# A nanobody against a bacterial ketopantoate reductase family protein

The target is a bacterial protein of the ketopantoate reductase family, possibly a single domain of it.

Target sequence: MVNVGINQTSAILRAPYNVFQSVPSSYEWAEATMREVVALSQKIGANLTEEDVASFRPILHNMSPNGKTSMLQDVEAGRKTEVEYLAGTVIELGKKYGVSTPINEQLYKIIRIMEDMKTH

Starting nanobody: QVQLVESGGGLVQPGRSLRLSCAASGYDFKDELMAWYRQAPGKQRELVASILADIIIKYADSVKGRFTISRDNGKNTVYLQMNSLKPEDTAVYYCNVKEEDYWGQGTQVTVSS

Predicted structure:
Amino acid sequence: MVNVGINQTSAILRAPYNVFQSVPSSYEWAEATMREVVALSQKIGANLTEEDVASFRPILHNMSPNGKTSMLQDVEAGRKTEVEYLAGTVIELGKKYGVSTPINEQLYKIIRIMEDMKTH
Amino acid sequence: QVQLVESGGGLVQPGRSLRLSCAASGYDFKDELMAWYRQAPGKQRELVASILADIIIKYADSVKGRFTISRDNGKNTVYLQMNSLKPEDTAVYYCNVKEEDYWGQGTQVTVSS
């Protein structure tokens, strides 16, 4: 769940962890992304909750401020990202279980555009 | 025919580690919710950890930071890495597929000084 929210948001923002630590709207967007996974989990019976989303905040505050997610590192290196295993998976499961995943759909599109721009 | 086979249990001292494996056959579980449960004598069975597609992972509060659930889709296998084991972790550990309500026979973990 946290990788879905933080890694993908960091990639599109080109943001090291300090952005999430100091810019509330960046972290709020990552949390909104994670809430789509919470909704999906409720349909599947995995029963993630808002408490699970909140539990990542202290962990993130302890991360190295200049540290970068693996997805941001892939973007910066011009490598293909793992978006298919993050947003791609959330979208596929959302279709299977009837859960709306609009934030992950936009993240998927943006990240795929970023990847394809590297090949032009 | 669906089969779940747990392995990796044993007797260990407090503070040591064990790795449990659950090999699944007869069904592709890559998109299924897989779980580890445990049951101590005289207690109700409790969720330890669950995983779906490496993105939906839940832990019981009592094992957070000590246990890690993971899966290998190529081997159709789910793992539970149990670090910093305590006597309170003594139980039979069961693998489960929640949507199909399939259970293995369990593996005994005993943590004793």

The site is a largely hydrophobic helical surface, including target Val4, Val37, Leu40, Ile44 and Val90, bordered by a loop spanning Gly45 to Leu48. Numbering is sequential along each chain, without an antibody scheme. Nothing was measured: all structures and binding effects are model predictions.

Each candidate carries swaps in the binder and is compared with the parent, the best design so far.

## Candidate 1

Problem: Lys30 in CDR1 has no steady target contact. Does p.Lys30Ser push predicted affinity up or down?

Solution: Neither, it seems. Serine finds no partner either, and the parent stays.

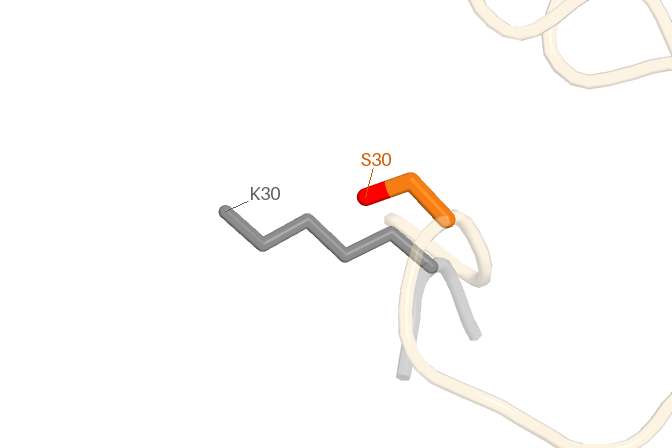
Close-up of p.Lys30Ser, with the old side chain gray and the new orange; target residues, blue in these views, are too distant to appear. Dashes in these pictures mark polar contacts in a single prediction; the text goes by what most predictions agree on, which may be fewer bonds.

## Candidate 2

Problem: Leu33 in CDR1 rests against target Ile44 and Ala46. Does p.Leu33Pro outperform the parent in modelled binding?

Solution: No, it underperforms badly, with no reliable docking. Proline probably sacrifices leucine's hydrophobic reach and may distort the backbone.

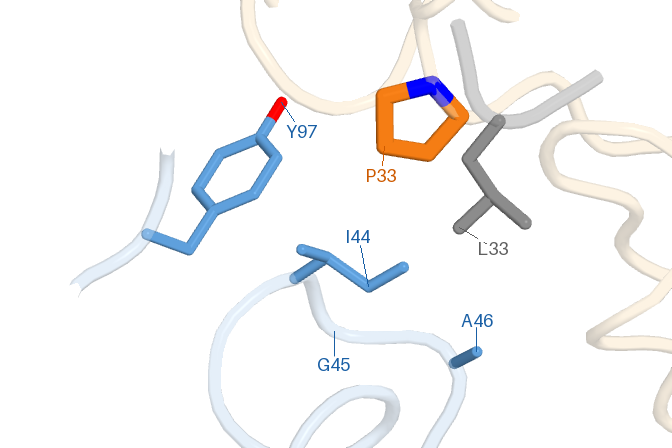
Binder p.Leu33Pro with target Ile44, Gly45, Ala46 and Tyr97.

## Candidate 3

Problem: Leu33 covers target Ile44 and Ala46, and CDR3's Glu99 grazes Ile44. CDR2's Ile55 shares a backbone hydrogen bond with target Met1 and contacts Val4, Thr89 and Val90. Do p.Leu33His, p.Ile55Phe and p.Glu99Ser cost any predicted binding?

Solution: Yes, a great deal, and placement becomes uncertain. Rings may fit poorly where aliphatic chains sat, but no swap is isolated.

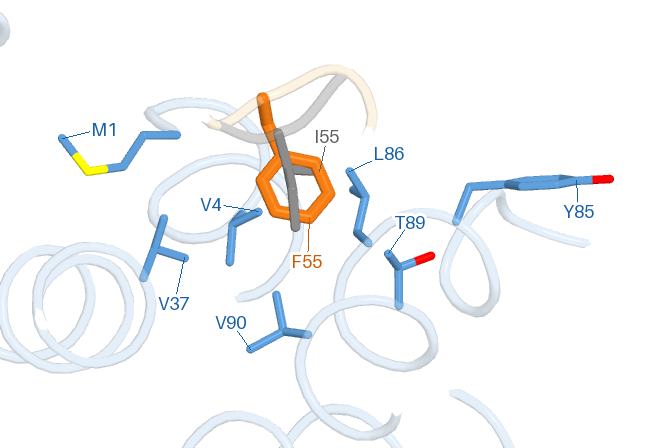
Binder p.Ile55Phe with target Met1, Val4, Thr89 and Val90.

## Candidate 4

Problem: CDR1's Asp31 brushes target Lys96. In CDR2, Leu52 contacts target Ile44, and Ile56 meets Val37, Leu40, Ser41 and Leu48. Evaluate p.Asp31Tyr, p.Leu52Phe and p.Ile56Leu together.

Solution: This candidate probably underperforms the parent, and the model cannot place it confidently. Added bulk or altered branching could be responsible.

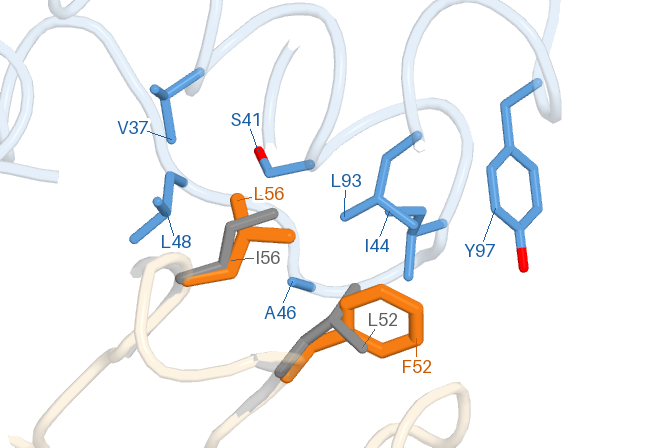
Binder p.Ile56Leu and p.Leu52Phe with target Val37, Ile44, Leu48 and Leu93.

## Candidate 5

Problem: Ile56 lies against target Val37, Leu40, Ser41 and Leu48, while Lys30 and CDR3's Glu100 lack steady partners. Do p.Lys30Ser, p.Ile56Met and p.Glu100Lys improve complementarity?

Solution: Yes, predicted binding improves, and all three pass into the new parent. Met56 adds target Ile44 to the old contacts, and binder Ile55 gains target Leu86. Ser30 and Lys100 remain unpartnered. Flexible methionine may fill the hydrophobic patch better, though this candidate cannot assign credit.

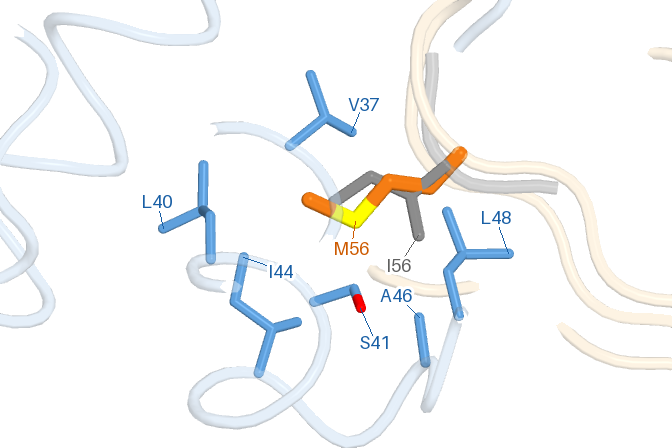
Binder p.Ile56Met with target Val37, Leu40, Ser41, Ile44 and Leu48.

## Candidate 6

Problem: Leu52 now touches target Ile44 and Leu93, CDR2's Asp54 sits near like-charged target Glu82, and CDR3's Lys98 hydrogen-bonds to the target's Gly45 backbone. What do p.Leu52Trp, p.Asp54Glu and p.Lys98Thr do to the modelled complex?

Solution: They weaken it severely, leaving no dependable arrangement. Tryptophan may crowd the site, glutamate keeps the repulsive charge, and threonine may fall short of Gly45.

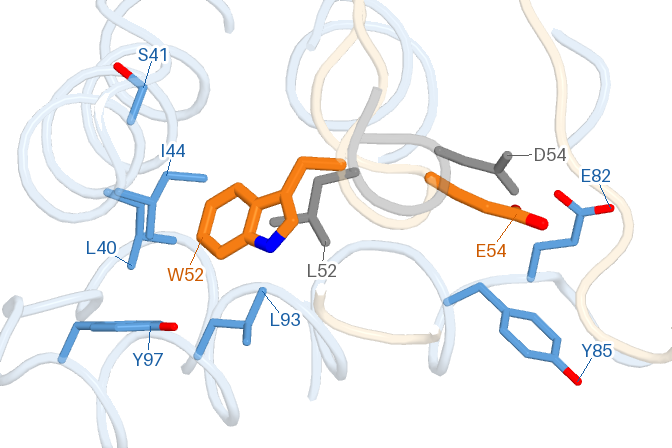
Binder p.Leu52Trp and p.Asp54Glu with target Ile44, Glu82 and Leu93.

## Candidate 7

Problem: Asp101 in CDR3 makes no lasting target contact. Would you expect p.Asp101Asn to raise or lower affinity?

Solution: Predicted affinity hardly moves, and the parent stays. Asparagine is equally unengaged, so this charge seems unimportant.

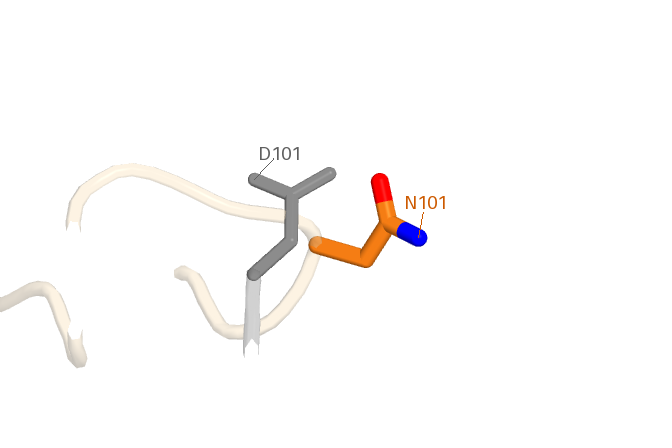
Binder p.Asp101Asn, with no target residue near enough to draw.

## Candidate 8

Problem: Leu33 contacts target Ile44 and Ala46; Ile55 bonds to target Met1 and meets Val4, Leu86, Thr89 and Val90; Glu99 hydrogen-bonds to target Tyr97. Does a candidate with p.Leu33Tyr, p.Ile55Pro and p.Glu99Trp outperform the parent?

Solution: No, predicted binding is far poorer, with no trustworthy placement. Proline lacks a backbone NH and could disturb the Met1 pairing, though either aromatic might also interfere.

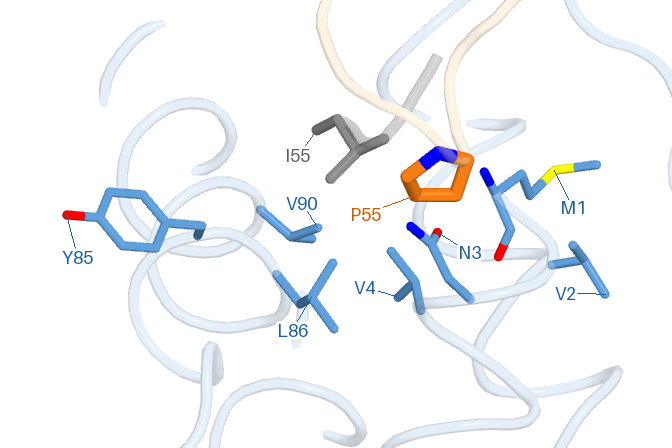
Binder p.Ile55Pro, laid onto the parent's pose, with target Met1, Val4, Leu86 and Val90.

## Candidate 9

Problem: Leu33 covers target Ile44 and Ala46, Asp54 neighbours target Glu82, and CDR2's Ile57 skims target Leu48. Do p.Leu33Asp, p.Asp54Ser and p.Ile57Thr cost us anything?

Solution: Yes, much predicted binding is lost, and docking is unresolved. A charge against the hydrophobic patch could outweigh any relief near Glu82.

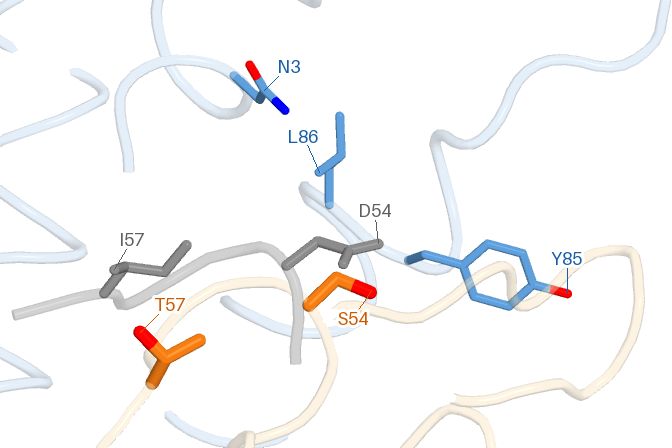
Binder p.Asp54Ser and p.Ile57Thr with target Asn3, Tyr85 and Leu86.

## Candidate 10

Problem: Leu52 contacts target Ile44 and Leu93, Ile55 holds target Met1 and the Val4/Val90 patch, and Met56 spans target Val37 to Leu48. Evaluate p.Leu52Ile, p.Ile55Leu and p.Met56Phe.

Solution: They probably underperform the parent by a wide margin, and no convincing complex emerges. All three stay hydrophobic, suggesting that shape matters too.

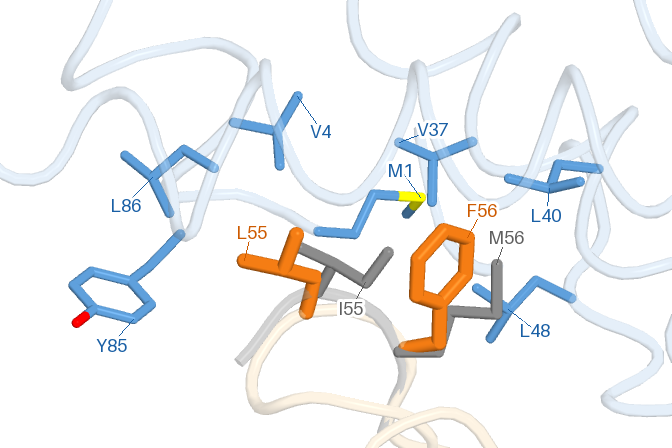
Binder p.Met56Phe and p.Ile55Leu with target Val4, Val37, Leu40 and Leu86.

## Candidate 11

Problem: Lys58 in CDR2 hydrogen-bonds to the target's Asn47 backbone, leans on Leu48 and forms a salt bridge with Asp52. Does p.Lys58Ile improve complementarity?

Solution: No, modelled binding worsens sharply, without a settled binding mode. Isoleucine can supply neither polar interaction, which likely explains the loss.

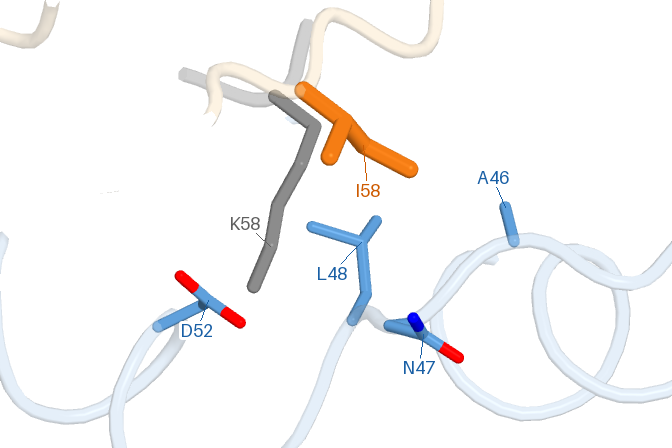
Binder p.Lys58Ile with target Asn47, Leu48 and Asp52.

## Candidate 12

Problem: Leu52 sits against target Ile44 and Leu93. What does p.Leu52Val do to the complex's predicted strength?

Solution: Nothing notable, so the parent stays. Valine keeps Ile44 but loses Leu93, and binder Leu33 slips off Ile44. Those lost contacts seem individually modest.

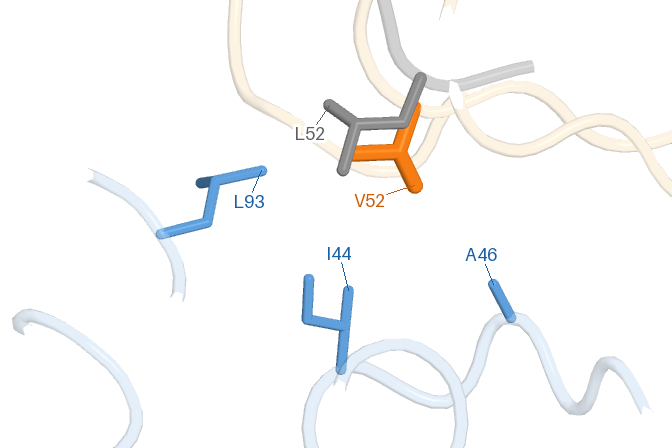
Binder p.Leu52Val with target Ile44, Ala46 and Leu93.

## Candidate 13

Problem: Leu33 nestles against target Ile44 and Ala46. In your opinion, does p.Leu33Glu push predicted affinity up or down?

Solution: Far down, with no credible docking. Burying a carboxylate is costly, and every replacement here suggests that leucine's nonpolar shape matters.

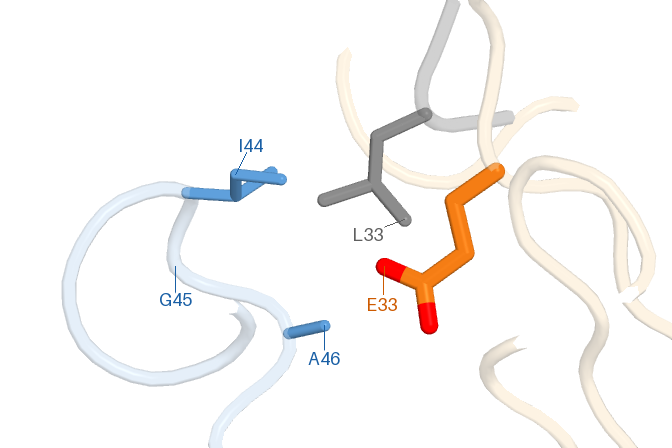
Binder p.Leu33Glu with target Ile44, Gly45 and Ala46.

## Candidate 14

Problem: Leu52 touches target Ile44 and Leu93, Ile55 engages target Met1, Val4, Leu86, Thr89 and Val90, and Lys58 grips target Asn47, Leu48 and Asp52. Do p.Leu52Val, p.Ile55Trp and p.Lys58Arg outperform the parent?

Solution: No, predicted binding is much weaker. Arg58 only grazes target Ala46 and Asn47. Trp55 keeps the backbone bond and adds packing with target Met1 and Val37, but loses Leu86. Val52 retains only Ile44, and binder Met56 loses Val37. New contacts, binder Leu33 with target Gly45 and binder Glu99 with target Lys96, evidently cannot compensate. Since Val52 alone is tolerated, suspicion falls on tryptophan or arginine.

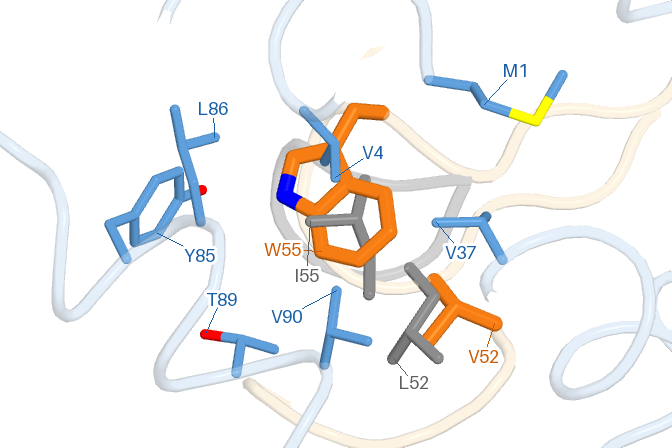
Binder p.Ile55Trp and p.Leu52Val with target Met1, Val4, Val37 and Leu86.

## Candidate 15

Problem: Leu52 lies against target Ile44 and Leu93. Does p.Leu52Ile cost any binding?

Solution: Yes, predicted binding falls. Isoleucine keeps both partners, so the contacts do not explain why. Nor does beta-branching alone, since valine is tolerated.

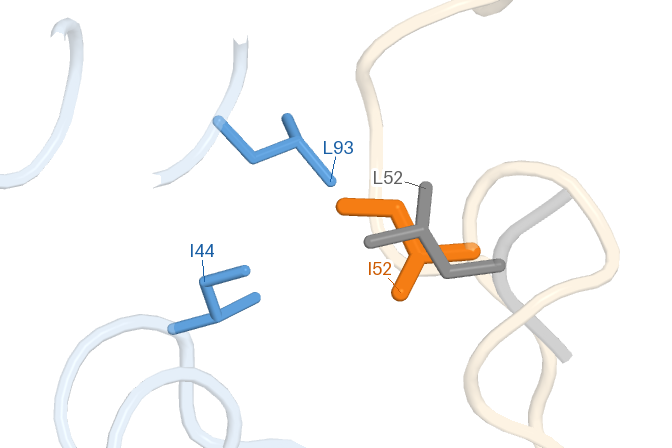
Binder p.Leu52Ile with target Ile44 and Leu93.

## Candidate 16

Problem: Met56 contacts target Val37, Leu40, Ser41, Ile44 and Leu48. Evaluate the reversion p.Met56Ile.

Solution: It probably underperforms the parent. Isoleucine keeps only Val37 and Leu40, although binder Lys64 gains a salt bridge with target Asp52. This isolates a benefit from methionine, plausibly its longer, more flexible reach.

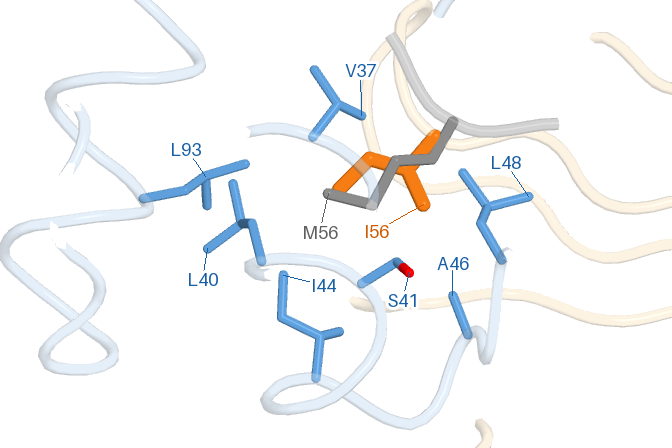
Binder p.Met56Ile with target Val37, Leu40, Ser41, Ile44 and Leu48.

## Candidate 17

Problem: Asp31 has no steady target partner in this parent. Does p.Asp31Leu improve complementarity?

Solution: Yes, predicted binding improves, and the swap is kept. Leucine settles against target Glu92, perhaps using its aliphatic stem while removing a negative charge from its vicinity.

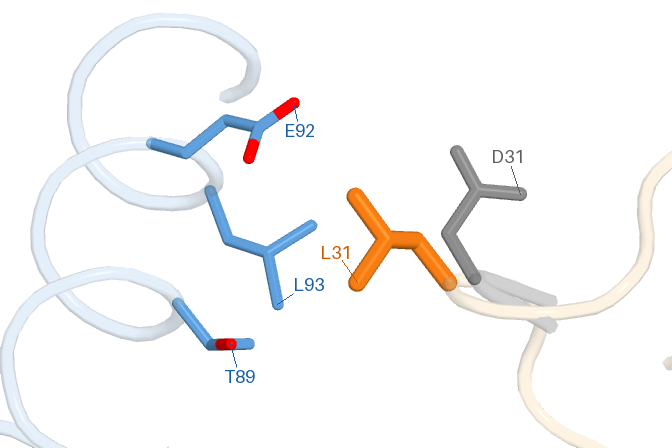
Binder p.Asp31Leu with target Thr89, Glu92 and Leu93.

## The resulting design

Candidate 17 is the best overall, carrying p.Lys30Ser, p.Asp31Leu, p.Ile56Met and p.Glu100Lys. Its interface is confidently modelled, and its predicted binding far exceeds the starting nanobody's.

Final sequence: QVQLVESGGGLVQPGRSLRLSCAASGYDFSLELMAWYRQAPGKQRELVASILADIMIKYADSVKGRFTISRDNGKNTVYLQMNSLKPEDTAVYYCNVKEKDYWGQGTQVTVSS

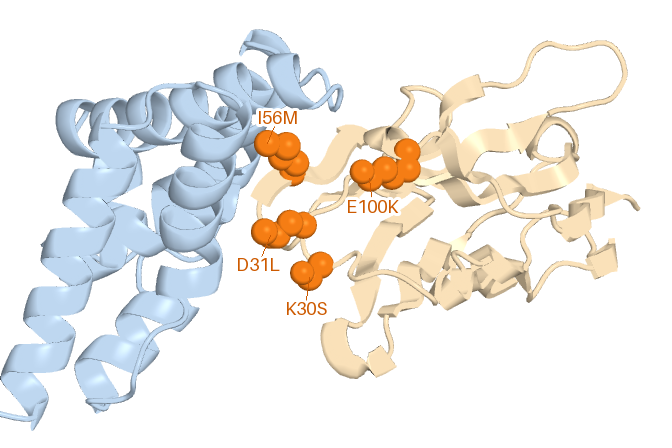
The final complex, target pale blue and binder pale orange, with side chains that differ from the start as orange spheres.

## What this target wants

The predictions favor a closely fitted, nonaromatic hydrophobic surface centred on CDR2. Binder Met56 spreads across target Val37, Leu40, Ser41, Ile44, Ala46 and Leu48. Binder Ile55 pairs its backbone with target Met1 and covers Val4, Leu86, Thr89 and Val90, though it is never swapped alone. Leucine suits binder position 33, against target Ile44 and Ala46, and position 31, against Glu92. Position 52 accepts leucine or valine better than isoleucine.

At the edge, the models favor binder Lys58, which reaches both the target's Asn47 backbone and Asp52. Binder Glu99 adds a hydrogen bond to target Tyr97, while positions 30 and 101 appear permissive.

The predictions argue against proline or negative charge at binder position 33, and against losing lysine at 58. Aromatics at 33, 52, 55 or 56 also look risky, although each appears only alongside other swaps.